Q: What surface does the binder cover on its target, the head-tail connector protein of Clostridium paraputrificum?

Target: MNIPKELIEEIKDYLNVYDEKDEVIENIILEAQIYIDTTVGEAYKNNEKKSRLAKVLLKKLCSDLYDNRSMNITSQVKRDTIAQTILDALSLESEGEYV

Starting minibinder: SRELEFLKEFKKALDDKDLKAALKVFKKNGIKSKEDFKKLMKSIFSDEDFDEEEFGEDEDFIEDLAELIFEAIEKVEKNQ

The two are predicted to dock like this:
Amino acid sequence: MNIPKELIEEIKDYLNVYDEKDEVIENIILEAQIYIDTTVGEAYKNNEKKSRLAKVLLKKLCSDLYDNRSMNITSQVKRDTIAQTILDALSLESEGEYV
Amino acid sequence: SRELEFLKEFKKALDDKDLKAALKVFKKNGIKSKEDFKKLMKSIFSDEDFDEEEFGEDEDFIEDLAELIFEAIEKVEKNQ
């Protein structure tokens, strides 16, 4: 999976960590993105509303991972009710919206 | 509080992927419209802050989230 430079910069801006190494941020993005995709599948990427929600979730997970390097992402999600709710919504069937 | 009890029951139904149970939670709490659910979700998650200046838009992801969930539950009711 290739993480675009633009996304790395967007996450740095969100976290307010401009001096951090790109590699550190890239690895955090990768972990969070893989977690989302393995948890709910990739069908959400074909739905504009779900894709926007997935980006919100990605930013939240990246923030949590950056602040709590010793805690795994599954444990972070267990403590985050809004993150769990977004994950559930991404898993729901949206009839006729995959095109 | 009533909102916390709703959230506990609703979260369990969603975690179990049991939309019939989620529909029952809606009925128990008088949720009859998409707007009812949007208001409730915004009240429950009112402390979720995003930098709106950075986006330059009036976007509220809680409303999108509520809409997706309500539509899925409404579909179950229609199929009953």

A: It covers a mostly helical face, with a hydrophobic patch formed by target Leu53, Val56, Ile82, Ile86, Ala89 and Leu92. Target Lys49, Lys50, Arg52 and Asp88 add charges around it. All structures and binding outcomes here are computed, not measured.

Q: With the starting binder as the reference, is it improved by L7E/L65H?

A: It appears not; predicted binding worsens sharply. Binder Leu7 touches target Thr81, and binder Leu65, in helix 4, sits against target Leu53, Thr85 and Ile86. The design has no reliable pose, perhaps because polar groups replace these nonpolar contacts.

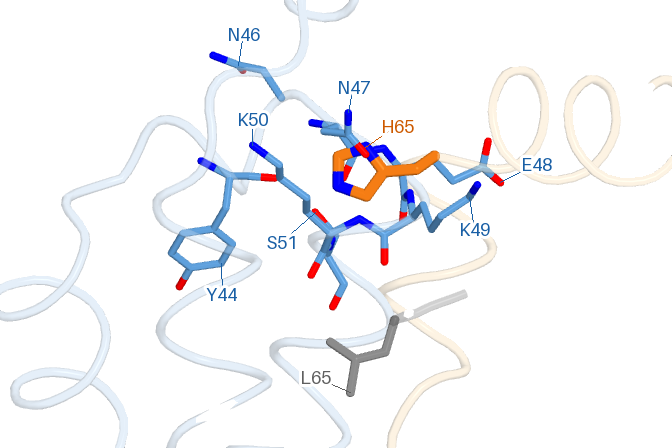
L65H laid onto the reference pose, with the old side chain gray, the new one orange, and target residues including Lys49 and Lys50 blue. Only one of the repeated predictions is pictured each time, with dashes for its possible hydrogen bonds; the discussion ignores those that don't recur across predictions.

Q: Is E67F/L68E a gain, a loss or neutral?

A: A large predicted loss. In helix 4, binder Glu67 forms a salt bridge with target Lys49, while binder Leu68 lies along target Lys49 and Lys50. No dependable pose emerges. Losing the ion pair or putting charge into a nonpolar contact could be responsible.

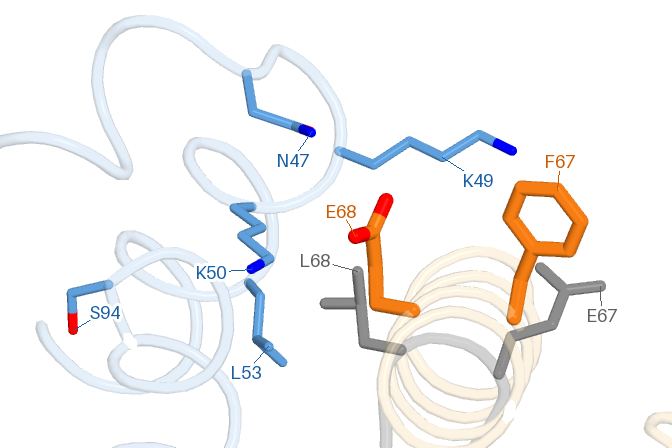
E67F/L68E beside target Lys49, Lys50 and Leu53.

Q: How would binding shift with L7Y/K34L/L68V?

A: It is predicted to strengthen, and this design becomes the reference. In helix 1, binder Tyr7 keeps the target Thr81 contact and adds a hydrogen bond to Thr85. Binder Val68 meets target Lys50, Leu53 and Ala89, suggesting that a compact side chain fits the hydrophobic patch. Binder position 34 makes no lasting contact either way. The credit cannot be divided.

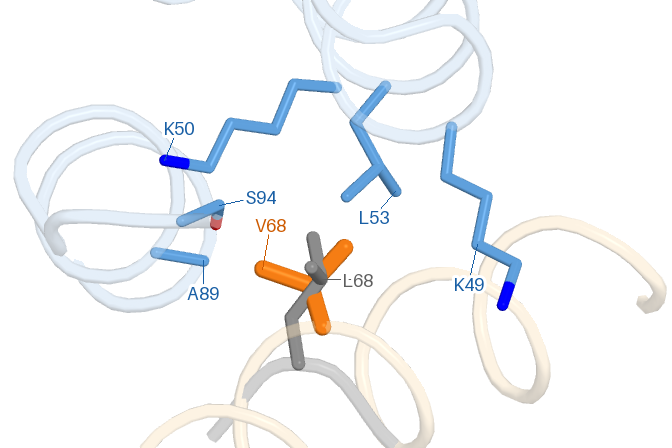
L68V among target Lys49, Lys50, Leu53 and Ala89.

Q: What is the outcome of Y7L/I69Q?

A: A predicted reduction. Binder Leu7 loses the tyrosine's contacts with target Thr81 and Thr85. Binder Ile69 rests on target Ala89, whereas polar Gln69 only grazes Thr85 and Leu92. Binder Phe55 and Leu65 also lose contacts, suggesting a looser fit.

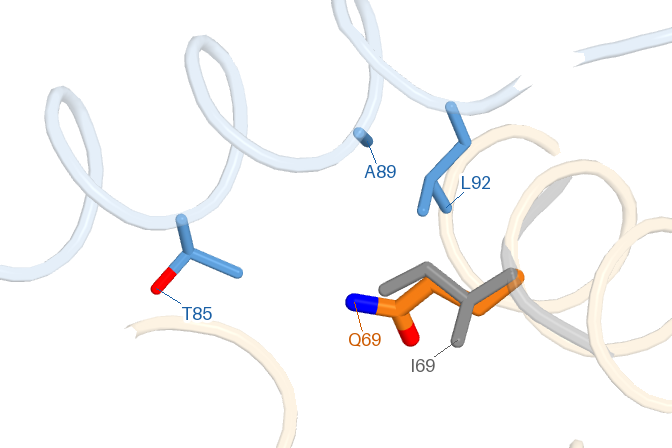
I69Q near target Thr85, Ala89 and Leu92.

Q: Does F61G/E71A improve the binder?

A: It appears not; modelled binding weakens. Binder Phe61 covers target Leu53, Val56, Ile82 and Ile86, while glycine just brushes Leu53. Binder position 71 has no persistent contact before or after, so the missing ring is the likelier cause.

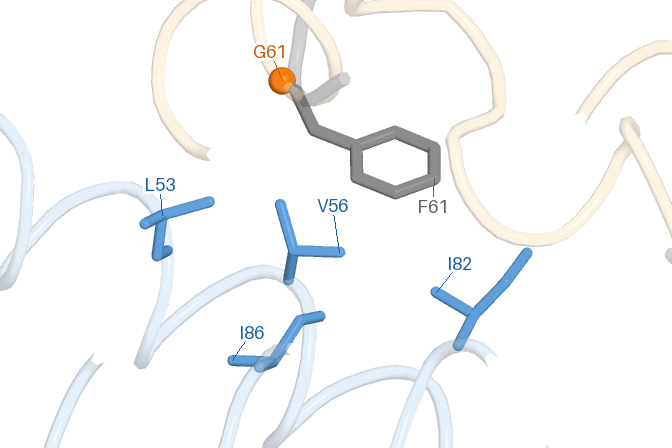
F61G facing target Leu53, Val56, Ile82 and Ile86.

Q: Would you label L14A/F45W gain, loss or neutral?

A: Loss, and the prediction is a steep one. Binder Leu14 leans on target Asp88, and binder Phe45, in helix 3, on target Ile82. The design finds no convincing pose. Alanine may leave a gap, or tryptophan may crowd its neighbours.

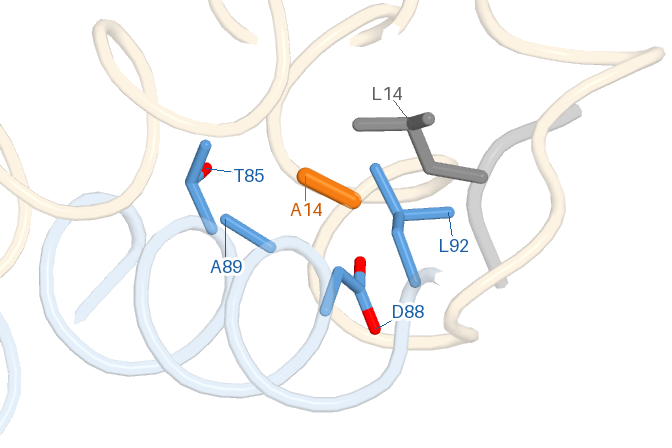
L14A laid onto the reference pose, near target Thr85, Asp88 and Leu92.

Q: What would happen to binding if the binder took on D47S/E67G?

A: It is expected to strengthen, making this the reference. Binder loop position 47 has no regular target contact as either residue. Binder Gly67 gives up the salt bridge to target Lys49 and scarcely reaches it. The contacts do not explain the gain.

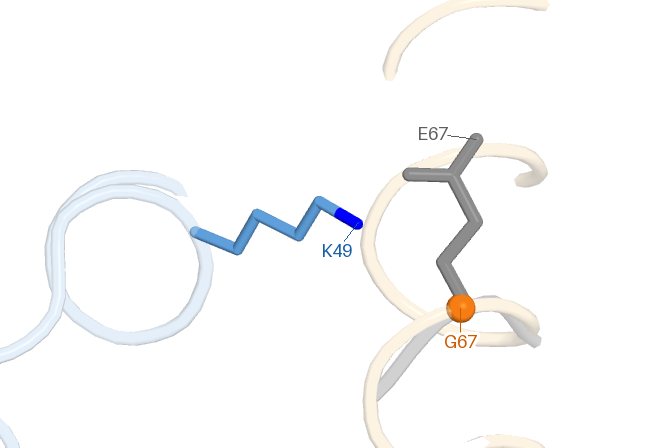
E67G next to target Lys49.

Q: What is the binding outcome of D64E/K75M?

A: A computed reduction, with a different pose. Binder Asp64 touches target Lys49 and Leu53 and pairs with Arg52; the longer Glu64 meets Val56 instead. Binder Met75 reaches target Lys50 and Ala89, where Lys75 has no stable contact. These new contacts apparently do not compensate.

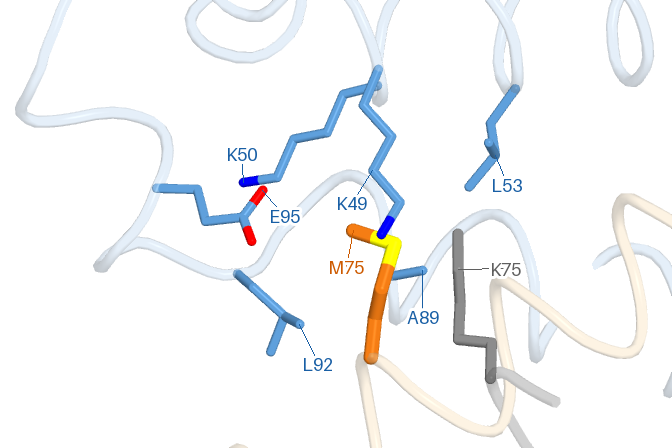
K75M with the old binder laid onto the new pose, near target Lys50, Ala89 and Leu92.

Q: Is the binder improved by F45I/V68E/K75Y?

A: It appears not; predicted binding falls steeply and the pose is uncertain. The changes remove the binder ring beside target Ile82, put a charge where binder Val68 meets target Leu53 and Ala89, and enlarge binder position 75. Burying glutamate is a plausible cost, though it is not isolated.

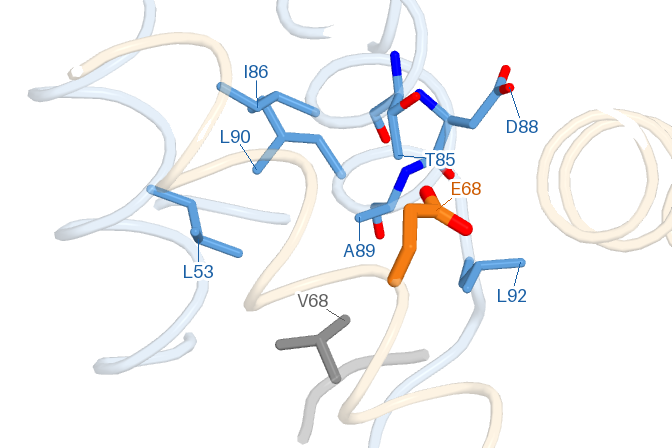
V68E laid onto the reference pose, near target Leu53, Ile86 and Ala89.

Q: Gain, loss or neutral for F45Y/E71S?

A: A large loss in the model, with no trustworthy pose. In this reference, binder Glu71 forms a salt bridge with target Lys49, which serine cannot replace. Binder Tyr45 also adds a hydroxyl to the ring that meets nonpolar target Ile82. Either could hurt.

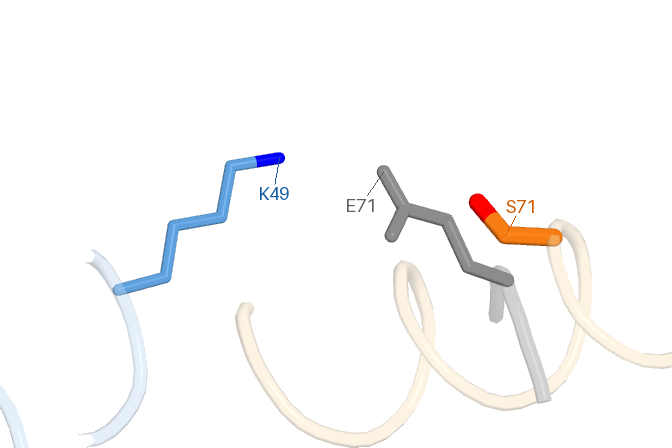
E71S laid onto the reference pose, beside target Lys49.

Q: How would binding respond to L19I/F61Y?

A: It is predicted to weaken greatly, leaving no settled pose. Binder Leu19, in helix 2, touches target Leu92, and isoleucine branches differently. Binder Tyr61 would bring a hydroxyl toward target Leu53, Val56, Ile82 and Ile86, whose side chains offer no hydrogen bond. Both positions may be sensitive to small alterations.

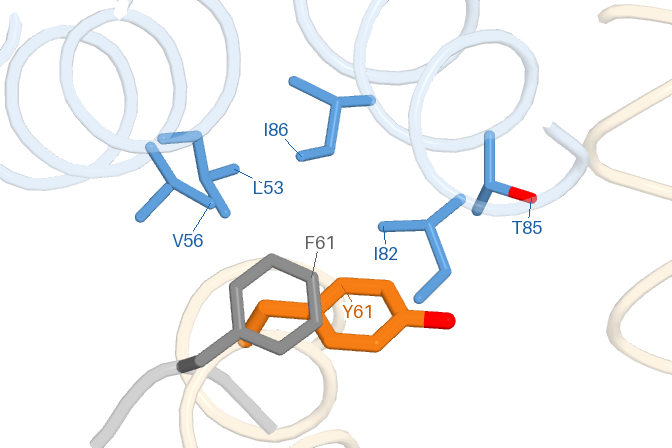
F61Y among target Leu53, Val56, Ile82 and Ile86.

Q: What comes of V68A/K75R?

A: A large predicted reduction, without a credible pose. Binder Val68 fits among target Lys49, Lys50, Leu53 and Ala89, a space alanine may underfill. Binder Arg75 keeps the charge at a position with no consistent contact, so the valine is the stronger suspect.

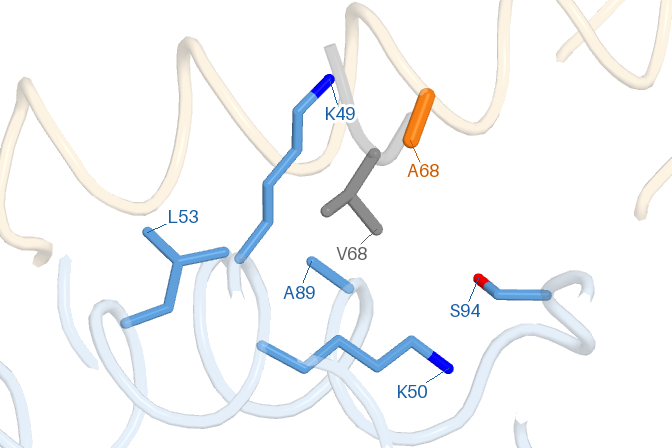
V68A laid onto the reference pose, among target Lys49, Lys50, Leu53 and Ala89.

Q: Is E52R/E71Y an improvement?

A: It appears not; computed binding is far worse and the pose changes. Binder Glu52, in a loop, pairs with target Lys60 and touches Ile82, though it lies near negative Asp80. Binder Arg52 holds none of these contacts, perhaps repelled by the lysine. Binder Tyr71 trades the target Lys49 salt bridge for contact with Thr85 and Ala89.

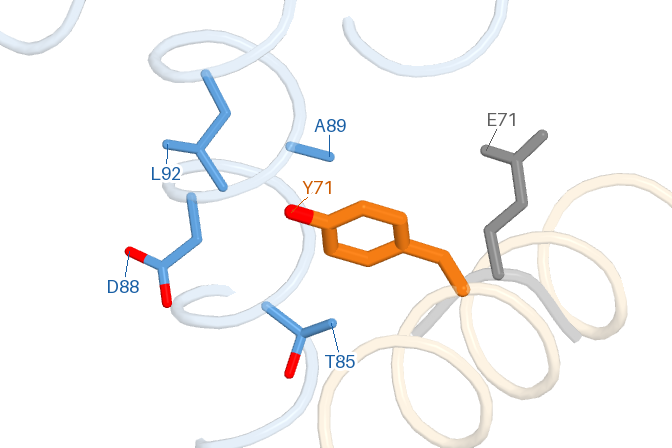
E71Y with the old binder laid onto the new pose, near target Thr85 and Ala89.

Q: Which label suits Y7L/D64F/V68L: gain, loss or neutral?

A: Loss, predicted to be large, and no pose is reliable. The binder gives up the Tyr7 hydrogen bond to target Thr85 and the Asp64 salt bridge to target Arg52, and restores a bulkier residue at 68. The starting binder docks with both leucines, which casts suspicion on binder Phe64 without isolating it.

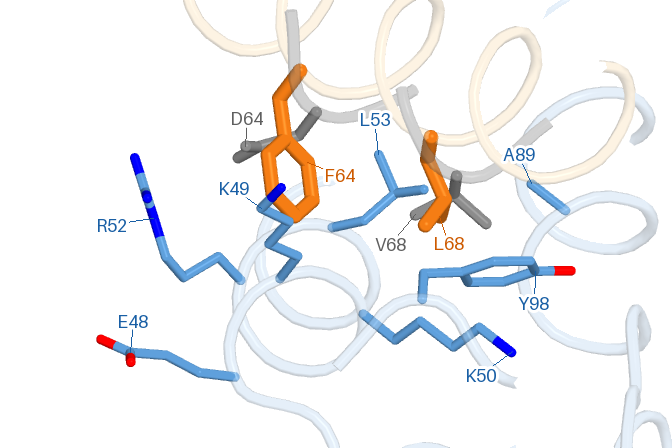
D64F/V68L near target Lys49, Arg52, Leu53 and Ala89.

Q: How would binding shift if the binder took on I44V/E52V?

A: It is predicted to strengthen, and the design becomes the reference. Binder Val52 keeps the target Ile82 contact with a nonpolar side chain. Binder Glu54 takes over the salt bridge to target Lys60, although it too lies near Asp80. Binder position 44 makes no sustained contact before or after. The loop may fit better, but neither change appears alone.

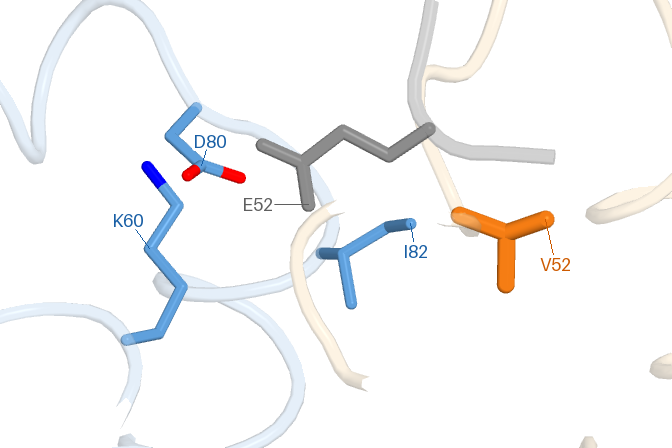
E52V near target Lys60, Asp80 and Ile82.

Q: What is the outcome of E54D/L65F?

A: A modelled reduction. Binder Asp54, perhaps too short, loses the target Lys60 salt bridge. Binder Phe65 keeps target Thr85 but exchanges Leu53 and Ile86 for Ala89. Despite some new contacts elsewhere, binder Phe55 loses target Asp80, Ala83 and Ile86, suggesting the loop is displaced.

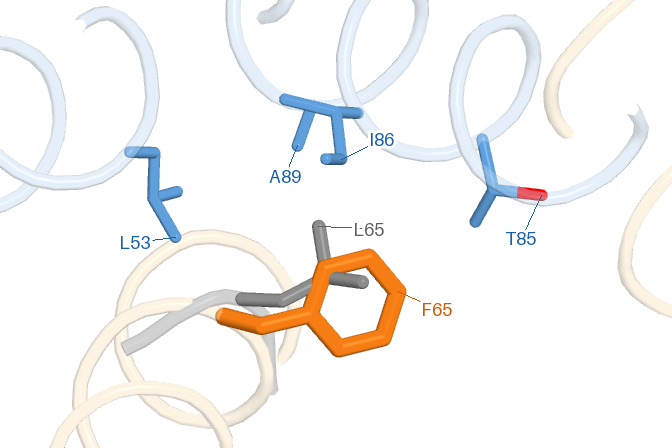
L65F among target Leu53, Thr85, Ile86 and Ala89.

Q: Which design is best overall?

A: The one carrying L7Y/K34L/I44V/D47S/E52V/E67G/L68V. It is predicted to bind far better than the starting binder, with a confidently modelled interface.

Final binder: SRELEFYKEFKKALDDKDLKAALKVFKKNGIKSLEDFKKLMKSVFSSEDFDVEEFGEDEDFIEDLAGVIFEAIEKVEKNQ

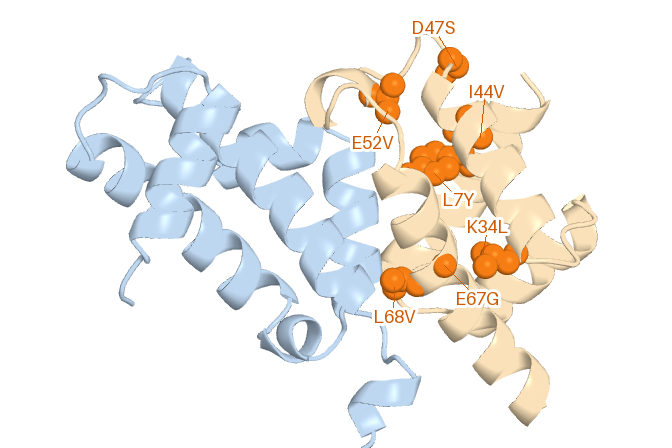
The final complex, with the target pale blue, the binder pale orange and side chains that differ from the start as orange spheres.

Q: What does this target want from a binder?

A: The predictions favor nonpolar cover for its hydrophobic patch. Binder Phe61, Leu65 and compact Val68 span target Leu53, Val56, Ile86 and Ala89. Binder Phe45, Phe50, Val52 and Phe55 gather around target Ile82, while binder Leu19 and Ala72 meet target Leu92.

At the edges, they favor acids that reach the target's positive charges: binder Glu54 to Lys60, Asp64 to Arg52 and Glu71 to Lys49. Binder Tyr7 and Lys11 supply hydrogen bonds to target Thr85 and Gln84.

They disfavor polar groups in the patch, resizing the binder's fitted hydrophobic residues, and replacing those acids. Since every design combines changes, each preference for a single position remains an inference.